# Predicted effects of sequence edits on an antibody Fv against a bacterial plasmid stabilization protein

## Sequences and site

Target, plasmid stabilization protein (Bacteria; possibly one domain of it): MKIEIRSSLLKDIKKIQKAQKLRLEEVYLSLKECEEIAQIPNIKKLKGFENFYRIRIGDYRLGLAIEDDMVILLHFLHRKDIYKFFP

Starting binder, an antibody Fv (VH and VL): VH: EVQLLESGPELVRLGASVKVSCKASGYTFTHHDMYWVKQSHGKSLEWIGYIFPGNGDTSYNQKFKGKATLTVDKSSSTAFMHLNSLTSEDSAVYYCARDDIELFNNYFEYYWGQGTSVTVSS VL: DIVMTQAAPSVPVTPGESVSISCRSSKSRVYRNRLTNLYWFLQRPGQSPQLLIYRVSNRYSGVPDRFSGSGSGTAFTLRISKVEAEDVGVYYCMQDTHEPDTFGGGTKLDVK

The predicted pose of the binder on its target:
Amino acid sequence: MKIEIRSSLLKDIKKIQKAQKLRLEEVYLSLKECEEIAQIPNIKKLKGFENFYRIRIGDYRLGLAIEDDMVILLHFLHRKDIYKFFP
Amino acid sequence: EVQLLESGPELVRLGASVKVSCKASGYTFTHHDMYWVKQSHGKSLEWIGYIFPGNGDTSYNQKFKGKATLTVDKSSSTAFMHLNSLTSEDSAVYYCARDDIELFNNYFEYYWGQGTSVTVSS
Amino acid sequence: DIVMTQAAPSVPVTPGESVSISCRSSKSRVYRNRLTNLYWFLQRPGQSPQLLIYRVSNRYSGVPDRFSGSGSGTAFTLRISKVEAEDVGVYYCMQDTHEPDTFGGGTKLDVK
């Protein structure tokens, strides 16, 4: 899948511990290799939104949007914080 | 420029305690793990543990649990390692180290302090 | 604990020759997409360690291209082509894929 990384995500990860950054990287590589988003474990569509999804990564959430064949990575925050900023 | 400046050499008695400091500069102290590594004379490097100054989370090598305690002072950007109940086996050079990964361009950083010599005497 | 083994404690070399330093891990672990957090450090006499190679084969900024890393699974190699006198020191491999982080025993490069 084609992936775009937004500046909001890059800002989020600057203050996140290395171990969580590495888990995010594993999911990112899996997204690049998959042909369909449904193949990704722990993904959910956000209720009330057309194209917004989140992926559960431990206590963190990866917020993303899907447009045609493009995956747009928007936020990576702790579960207690993500929905203050995402979608 | 990233710098890790450790406290000076320590000569201490058996059974005493010592506190080694590592003052960080050139980066945001609360955004990176601070590691501690022991190097005994004639032996390899041993990982002691780390502390994440942003939230105070620690992880220790089981070998050093009860021996070492890691803390930080965020206002001075300084990490500390406390060693208790010193024996001759604790005589070593102790390094602080800081690593980081820059995601999406596959870039790593790994910086070391100059080392603190701790000598335990009877 | 993952044991990192550098079987050769010392390797003599003449300037201009090439040398390989081996490191083996007691366990194979790769991130889901084949990345291994294996590092090579150089500790010159009287100095702190310095990073040479990260993630098996990536040279750190400013490291000459005569240094290269390779390997997979449990077997890893640091190669130094056209050794220079400044390359003297002890070379350590290290893994941080599994806590505790563990170092190899070191291999001294004895440049003659």
């Amino acid at each position: 899948m084609k992936i775009e990384i937004r500046s909001s995500l890059l800002k989020d990860i600057k203050k996140i511990q290395k171990a969580q950054k590495l888990r995010l990287e594993e999911v990112y590589l899996s997204l690049k290799e998959c042909e369909e988003i449904a193949q990704i474990p722990n993904i959910k569509k956000l209720k009330g939104f057309e194209n917004f999804y989140r992926i559960r990564i431990g206590d963190y959430r990866l917020g993303l949007a899907i447009e045609d064949d493009m995956v747009i990575l928007l936020h990576f925050l702790h579960r207690k914080d993500i929905y203050k900023f995402f979608p | 420029e990233v710098q890790l400046l450790e406290s000076g050499p320590e000569l201490v008695r058996l059974g005493a305690s010592v506190k080694v400091s590592c003052k960080a500069s050139g980066y945001t102290f609360t955004h990176h793990d601070m590691y501690w590594v022991k190097q005994s004379h004639g032996k390899s490097l041993e990982w002691i543990g780390y502390i994440f100054p942003g939230n105070g989370d620690t992880s220790y090598n089981q070998k050093f649990k009860g021996k070492a305690t890691l803390t930080v002072d965020k206002s001075s950007s300084t990490a500390f390692m406390h060693l208790n109940s010193l024996t001759s086996e604790d005589s070593a050079v102790y390094y602080c180290a800081r690593d980081d990964i820059e995601l999406f361009n596959n870039y790593f950083e790994y910086y070391w302090g100059q080392g603190t010599s701790v000598t335990v005497s009877s | 604990d993952i044991v990192m083994t550098q079987a050769a404690p010392s390797v003599p070399v003449t300037p201009g020759e090439s040398v390989s330093i081996s490191c083996r891990s007691s366990k194979s672990r790769v991130y889901r997409n084949r990345l291994t957090n294996l590092y090579w450090f150089l500790q010159r006499p009287g100095q702190s360690p310095q990073l040479l190679i990260y993630r098996v084969s990536n040279r750190y900024s400013g490291v000459p291209d005569r240094f290269s890393g390779s390997g997979s699974g449990t077997a890893f190699t640091l190669r130094i082509s056209k050794v220079e006198a400044e390359d003297v020191g002890v070379y350590y491999c290290m893994q941080d894929t599994h806590e505790p982080d563990t170092f190899g025993g070191g291999t001294k490069l004895d440049v003659k």

Binder residues carry the prefix H: (heavy chain) or L: (light chain), and target residues carry none. Numbering runs sequentially along each chain. All structures and outcomes here are computed by a model; no assay measures any of them.

The site is mostly helical, spanning Leu9 to Glu33, with Ile5 on a neighbouring strand and Ile16 and Gln17 in a loop. It combines a greasy patch (Ile5, Leu9, Leu10, Ile13, Tyr28), a lysine-rich stretch (Lys14, Lys15, Lys18, Lys21) and an acidic edge (Glu25, Glu26, Glu33). In the starting model, H:Phe104 in CDR-H3 fills the greasy patch, H:Asp99 and L:Asp96 pair with Lys18, H:Asp100 pairs with Lys21, and L:Arg32 and L:Arg55 pair with Glu26 and Glu25.

Each candidate below is compared with the running best, which is at first the starting design.

## 1. H:D100Y, H:F108I and L:L35M

Binding is evaluated computationally for H:D100Y, H:F108I and L:L35M, which together neither help nor hurt predicted binding. The running best stays unchanged. In CDR-H3, H:Asp100 gives up its salt bridge with Lys21, and H:Tyr100 only grazes that lysine. H:108 has no lasting target contact with either residue. In CDR-L1, L:Leu35 rests on Glu25 and Leu29, while L:Met35 keeps only Leu29. The lost charge pair is probably not critical, or another edit offsets it.

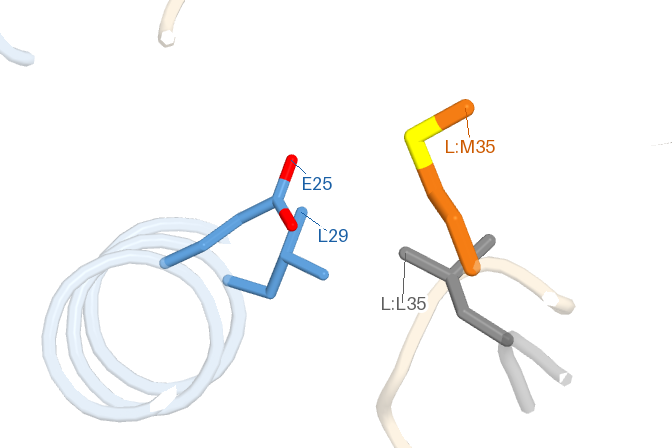
L:L35M near target residues Glu25 and Leu29, with the old side chain gray, the new one orange and the target blue. Here and below, any dashes link polar atoms that lie close in one sampled model; the text goes by what most predictions agree on, which may be fewer bonds.

## 2. H:Y35G, H:D57L and H:F104Y

H:Y35G, H:D57L and H:F104Y together in the binder are expected to lower affinity for the target by a large margin. The running best is kept. H:Tyr35 (CDR-H1) and H:Asp57 (CDR-H2) have only marginal contact with Lys18 and Gln17, whereas H:Phe104 is buried against Ile5, Leu9, Leu10, Ile13 and Tyr28. The model gives the edited binder no reliable placement, so its new contacts cannot be read. Tyrosine's added hydroxyl may suit the greasy patch poorly, but the three edits are not separated.

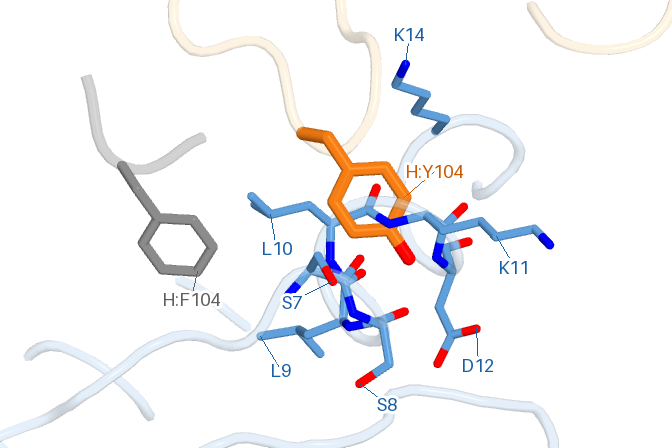
H:F104Y laid onto the earlier design's pose, with target residues including Leu9, Leu10 and Lys11.

## 3. H:F104L and L:N33Q

If the binder takes on H:F104L and L:N33Q, its engagement with the target will likely be severely impaired. Neither edit is carried forward. H:Phe104 is again the residue with the most to lose, since L:Asn33, in CDR-L1, has no lasting contact in the running best. Leucine is greasy but smaller than phenylalanine and not aromatic, so it may underfill the patch. The predicted pose is too uncertain to confirm this, and the pair is tested only together.

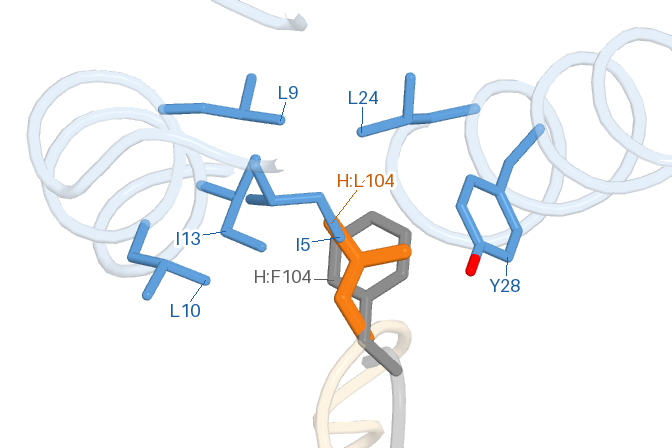
H:F104L near target residues Ile5, Leu9, Leu10, Ile13, Leu24 and Tyr28.

## 4. H:L103F, H:F104T and L:Y31N

H:L103F, H:F104T and L:Y31N leave the binder a much weaker binder by prediction, and the running best stands. Before the edits, H:Leu103 (CDR-H3) lies against Lys21 and Glu25, H:Phe104 occupies the greasy patch, and L:Tyr31 (CDR-L1) touches Leu22. Afterwards no trustworthy interface is modelled. Threonine is small and partly polar, a likely poor substitute for phenylalanine among Ile5, Leu9 and Ile13, though the other two edits may share the blame.

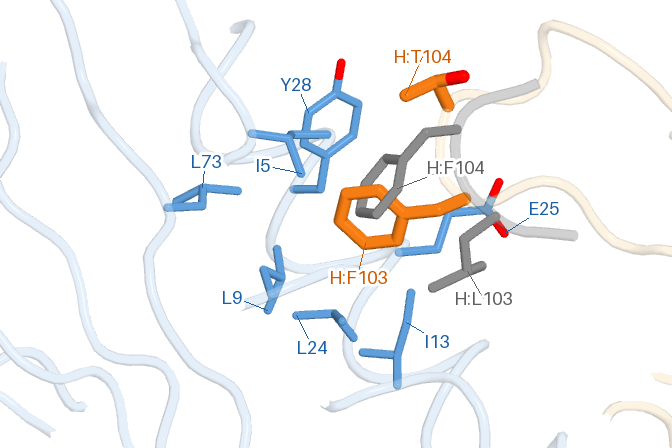
H:L103F and H:F104T near target residues Ile5, Leu9, Ile13, Leu24, Glu25 and Tyr28.

## 5. H:L103G

Adding H:L103G to the binder should make binding far weaker, and the running best does not change. This is a single edit, so the predicted loss belongs to position H:103 alone. H:Leu103 covers Lys21 and Glu25 from CDR-H3; glycine has no side chain with which to do so, and the binder no longer settles into a dependable pose. The loss of that greasy contact is the likely cause.

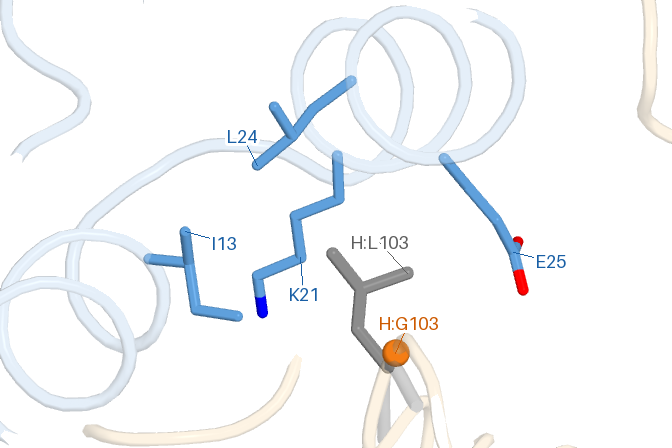
H:L103G near target residues Ile13, Lys21, Leu24 and Glu25.

## 6. H:L103I, H:F104L and L:R55K

Binding is evaluated computationally for H:L103I, H:F104L and L:R55K, which together hurt predicted binding greatly. All three are dropped. H:Leu103 and H:Phe104 lose their modelled contacts with the helices, and L:Arg55 (CDR-L2) loses its salt bridge with Glu25. Lysine keeps the positive charge and isoleucine stays greasy, so the smaller, non-aromatic leucine at H:104 is a reasonable suspect. The candidate does not isolate it.

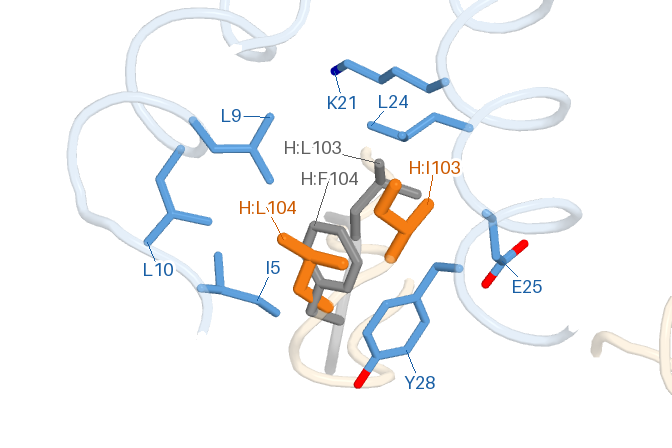
H:F104L and H:L103I near target residues Ile5, Leu9, Leu10, Lys21, Leu24, Glu25 and Tyr28.

## 7. H:L103F

H:L103F in the binder is expected to lower affinity for the target, by a plain margin rather than a large one. The running best remains in place. H:Leu103 rests on Lys21 and Glu25; with H:Phe103 the model offers no firm pose to compare. Phenylalanine is greasy too, so lost greasiness is an unlikely explanation. Its larger ring may simply fit less well here.

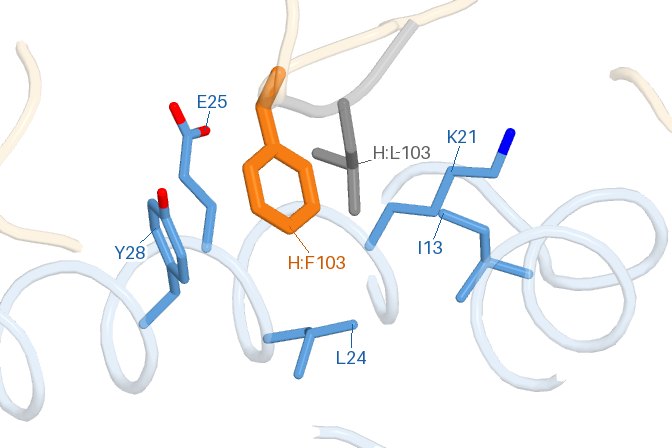
H:L103F near target residues Ile13, Lys21, Leu24, Glu25 and Tyr28.

## 8. H:I101R, H:L103T and L:R32I

If the binder takes on H:I101R, H:L103T and L:R32I, its engagement with the target will likely be heavily impaired. The running best carries on without them. H:Ile101 (CDR-H3) sits against Lys18, H:Leu103 against Lys21 and Glu25, and L:Arg32 (CDR-L1) forms a salt bridge with Glu26. The edits place a positive charge near a lysine and remove one facing a glutamate, so charge mismatch is a likely contributor. Their separate effects are unknown.

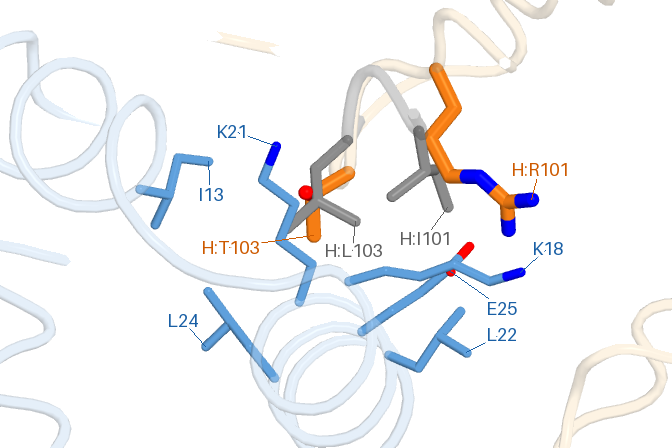
H:L103T and H:I101R near target residues Ile13, Lys18, Lys21, Leu22, Leu24 and Glu25.

## 9. H:Y35F, H:F52M and H:D57H

H:Y35F, H:F52M and H:D57H leave the binder a far weaker binder by prediction, and none is kept. All three positions face the Lys18 and Gln17 end of the site. H:Phe52 (CDR-H2) lies on Gln17, while H:Tyr35 and H:Asp57 make only slight contact. The edited binder has no dependable modelled pose. Exchanging a flat aromatic ring for flexible methionine at H:52 may matter, but the grouping leaves this open.

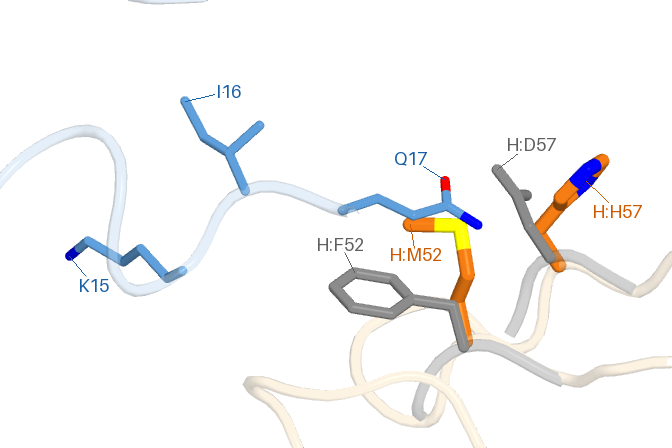
H:F52M and H:D57H laid onto the earlier design's pose, near target residues Lys15, Ile16 and Gln17.

## 10. H:I101P

Adding H:I101P to the binder should make binding much weaker, so the running best is retained. The edit stands alone, which ties the predicted loss to this position. H:Ile101 rests on Lys18 from CDR-H3, and with proline the model no longer finds a convincing placement. Proline restricts the backbone, which probably disturbs the loop that also presents H:Leu103 and H:Phe104.

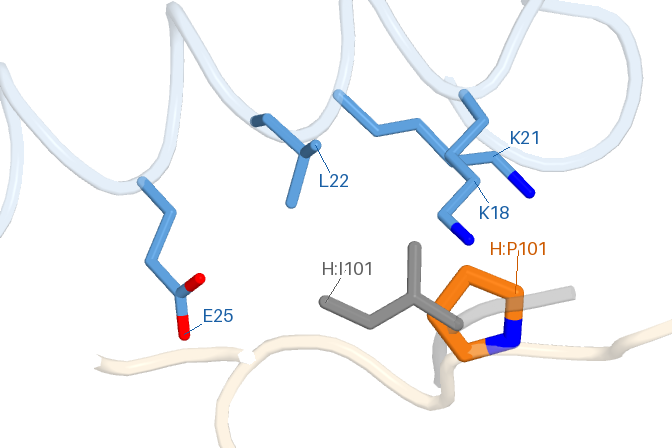
H:I101P near target residues Lys18, Lys21, Leu22 and Glu25.

## 11. H:D57N

Binding is evaluated computationally for H:D57N, which helps predicted binding by a plain margin. The edit is carried forward, and the running best now has H:Asn57. In CDR-H2, H:Asp57 makes only fleeting contact with Gln17, and H:Asn57 does the same. The edit removes a negative charge and keeps a similar size, but the contacts do not explain the gain.

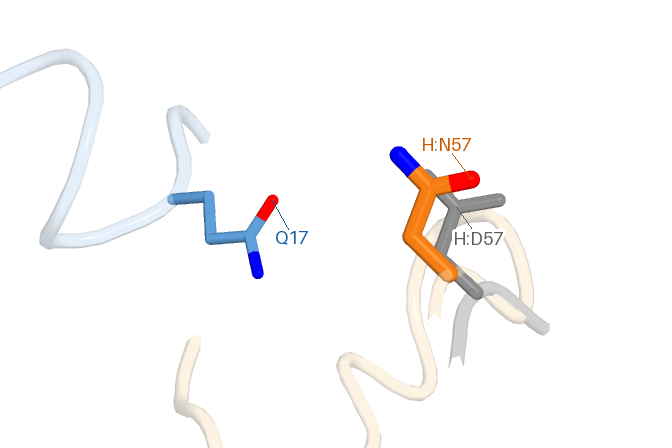
H:D57N near target residue Gln17.

## 12. H:L103F

H:L103F, now tested beside H:Asn57, is expected to lower affinity for the target by a plain margin. The running best is unchanged. Here H:Leu103 touches Ile13, Lys21, Leu24 and Glu25. H:Phe103 holds Leu24 and Glu25 and reaches Tyr28, but loses Ile13 and Lys21. L:Arg34 (CDR-L1) also gains contact with Leu29. The bulkier ring probably fits this spot less well, and the new contacts do not make up for it.

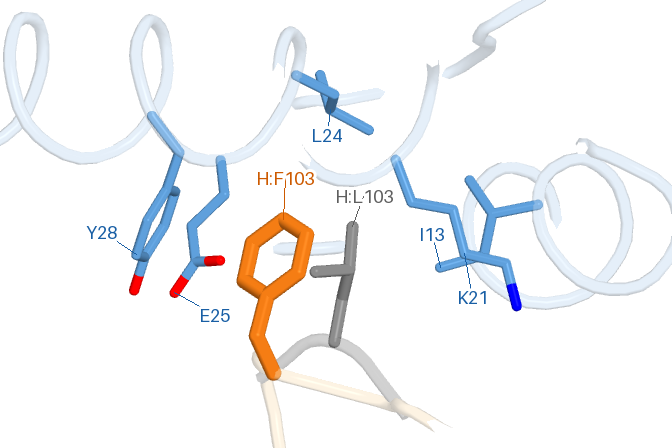
H:L103F near target residues Ile13, Lys21, Leu24, Glu25 and Tyr28.

## 13. H:H31Q and H:L103N

If the binder takes on H:H31Q and H:L103N, its engagement with the target will likely be profoundly impaired. Both are discarded. H:His31 (CDR-H1) lies on Lys15, and H:Leu103 covers Ile13, Lys21, Leu24 and Glu25. No reliable pose survives the pair. Polar asparagine is probably a poor partner for Ile13 and Leu24, though the part played by H:H31Q is not resolved.

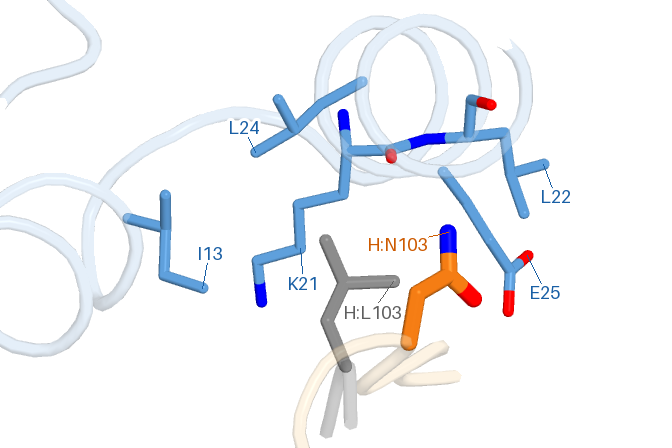
H:L103N laid onto the earlier design's pose, near target residues Ile13, Lys21, Leu22, Leu24 and Glu25.

## 14. H:L103I and L:L35K

H:L103I and L:L35K leave the binder a stronger binder by prediction, by a plain margin. Both join the running best. H:Ile103 keeps Lys21, Leu24 and Glu25 while releasing Ile13. L:Lys35 exchanges greasy contact with Glu25 and Leu29 for a salt bridge with Glu25. H:His31 also gains contact with Lys14, and H:Ile101 with Lys18. The new opposite-charge pair is a plausible source of the gain, but the edits are not tested apart.

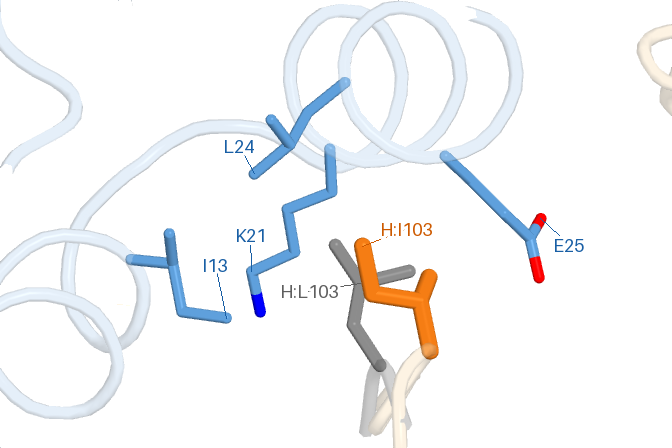
H:L103I near target residues Ile13, Lys21, Leu24 and Glu25.

## 15. H:D33E

Adding H:D33E to the binder should make binding tighter, again by a plain margin, and the running best takes it on. H:Asp33 (CDR-H1) hydrogen-bonds to Gln17. H:Glu33 instead lies along Gln17 and Lys18, and its side chain hydrogen-bonds to the backbone of Lys18. H:Asn55 and H:Asn57 gain hydrogen bonds to Gln17, while H:Asp100 loses its salt bridge with Lys21. Glutamate's longer side chain, with the same charge, probably accounts for the added reach.

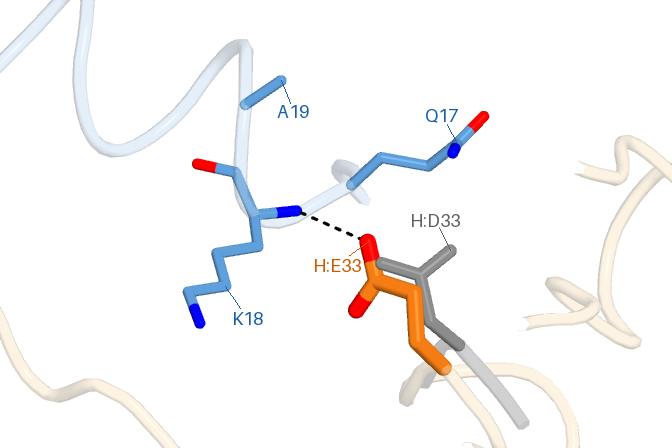
H:D33E near target residues Gln17, Lys18 and Ala19.

## 16. H:N105T, L:Y31N and L:N33F

Binding is evaluated computationally for H:N105T, L:Y31N and L:N33F, which together help predicted binding by a plain margin. All three are carried forward. H:105, in CDR-H3, has no lasting target contact before or after. L:Tyr31 has none either, but L:Asn31 hydrogen-bonds to Glu26. L:Asn33 makes only glancing contact, whereas L:Phe33 covers Glu26, Leu29, Ser30 and Glu33. Nearby, L:Arg32 gains a salt bridge with Glu33 as L:Arg34 loses one, and H:Asp99 gains contact with Lys18. The larger aromatic side chain likely contributes, but its share is not isolated.

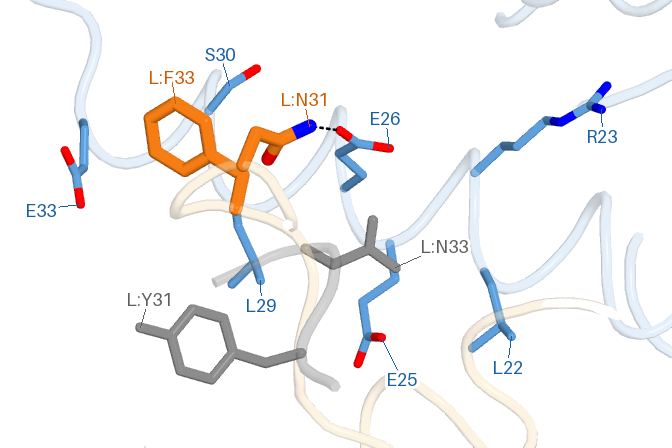
L:N33F and L:Y31N near target residues Leu22, Arg23, Glu25, Glu26, Leu29, Ser30 and Glu33.

## The overall best design

The candidate from section 16 is the overall best and is predicted to bind far better than the starting design. It carries H:D33E, H:D57N, H:L103I, H:N105T, L:Y31N, L:N33F and L:L35K, and its modelled interface is confident.

Overall best binder (VH and VL): VH: EVQLLESGPELVRLGASVKVSCKASGYTFTHHEMYWVKQSHGKSLEWIGYIFPGNGNTSYNQKFKGKATLTVDKSSSTAFMHLNSLTSEDSAVYYCARDDIEIFTNYFEYYWGQGTSVTVSS VL: DIVMTQAAPSVPVTPGESVSISCRSSKSRVNRFRKTNLYWFLQRPGQSPQLLIYRVSNRYSGVPDRFSGSGSGTAFTLRISKVEAEDVGVYYCMQDTHEPDTFGGGTKLDVK

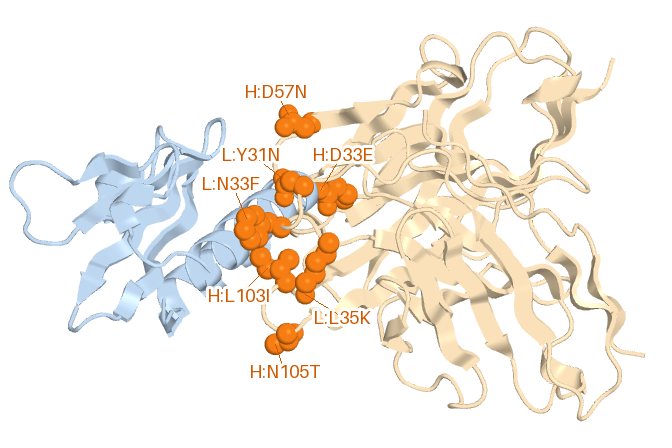
The whole final complex, with the target pale blue, the binder pale orange and the side chains that differ from the start shown as orange spheres.

## What this target wants from a binder

The predictions favor a large aromatic side chain in the greasy patch. H:Phe104 fills it in the final model, and every candidate replacing it with tyrosine, leucine or threonine fares far worse, though always alongside other edits. Next to it, H:103 favors a compact, greasy residue: leucine works, and isoleucine appears in an improved design. Glycine and phenylalanine are each predicted to be harmful alone; threonine and asparagine appear only in failing groups. H:101 favors isoleucine over proline, while arginine is tested only in company.

Toward the lysines, acidic side chains suit best. H:Asp99 and L:Asp96 hold Lys18, and H:Glu33 outperforms aspartate. The salt bridge from H:100 to Lys21 seems dispensable, since its loss accompanies one neutral and one improved outcome. At Gln17, H:Asn57 is favored over aspartate, with H:Asn55 and H:Phe52 in support.

Toward Glu25, Glu26 and Glu33, the light chain does best with positive charge: L:Arg32, L:Arg34 and L:Arg55 all form salt bridges in the final model. L:35 is tolerant, and its lysine ends up resting on Leu29. L:Phe33 adds greasy cover, with the caution that it arrives with two other edits. The changes to avoid are a shrunken or polar H:104, a missing or oversized side chain at H:103, and proline at H:101.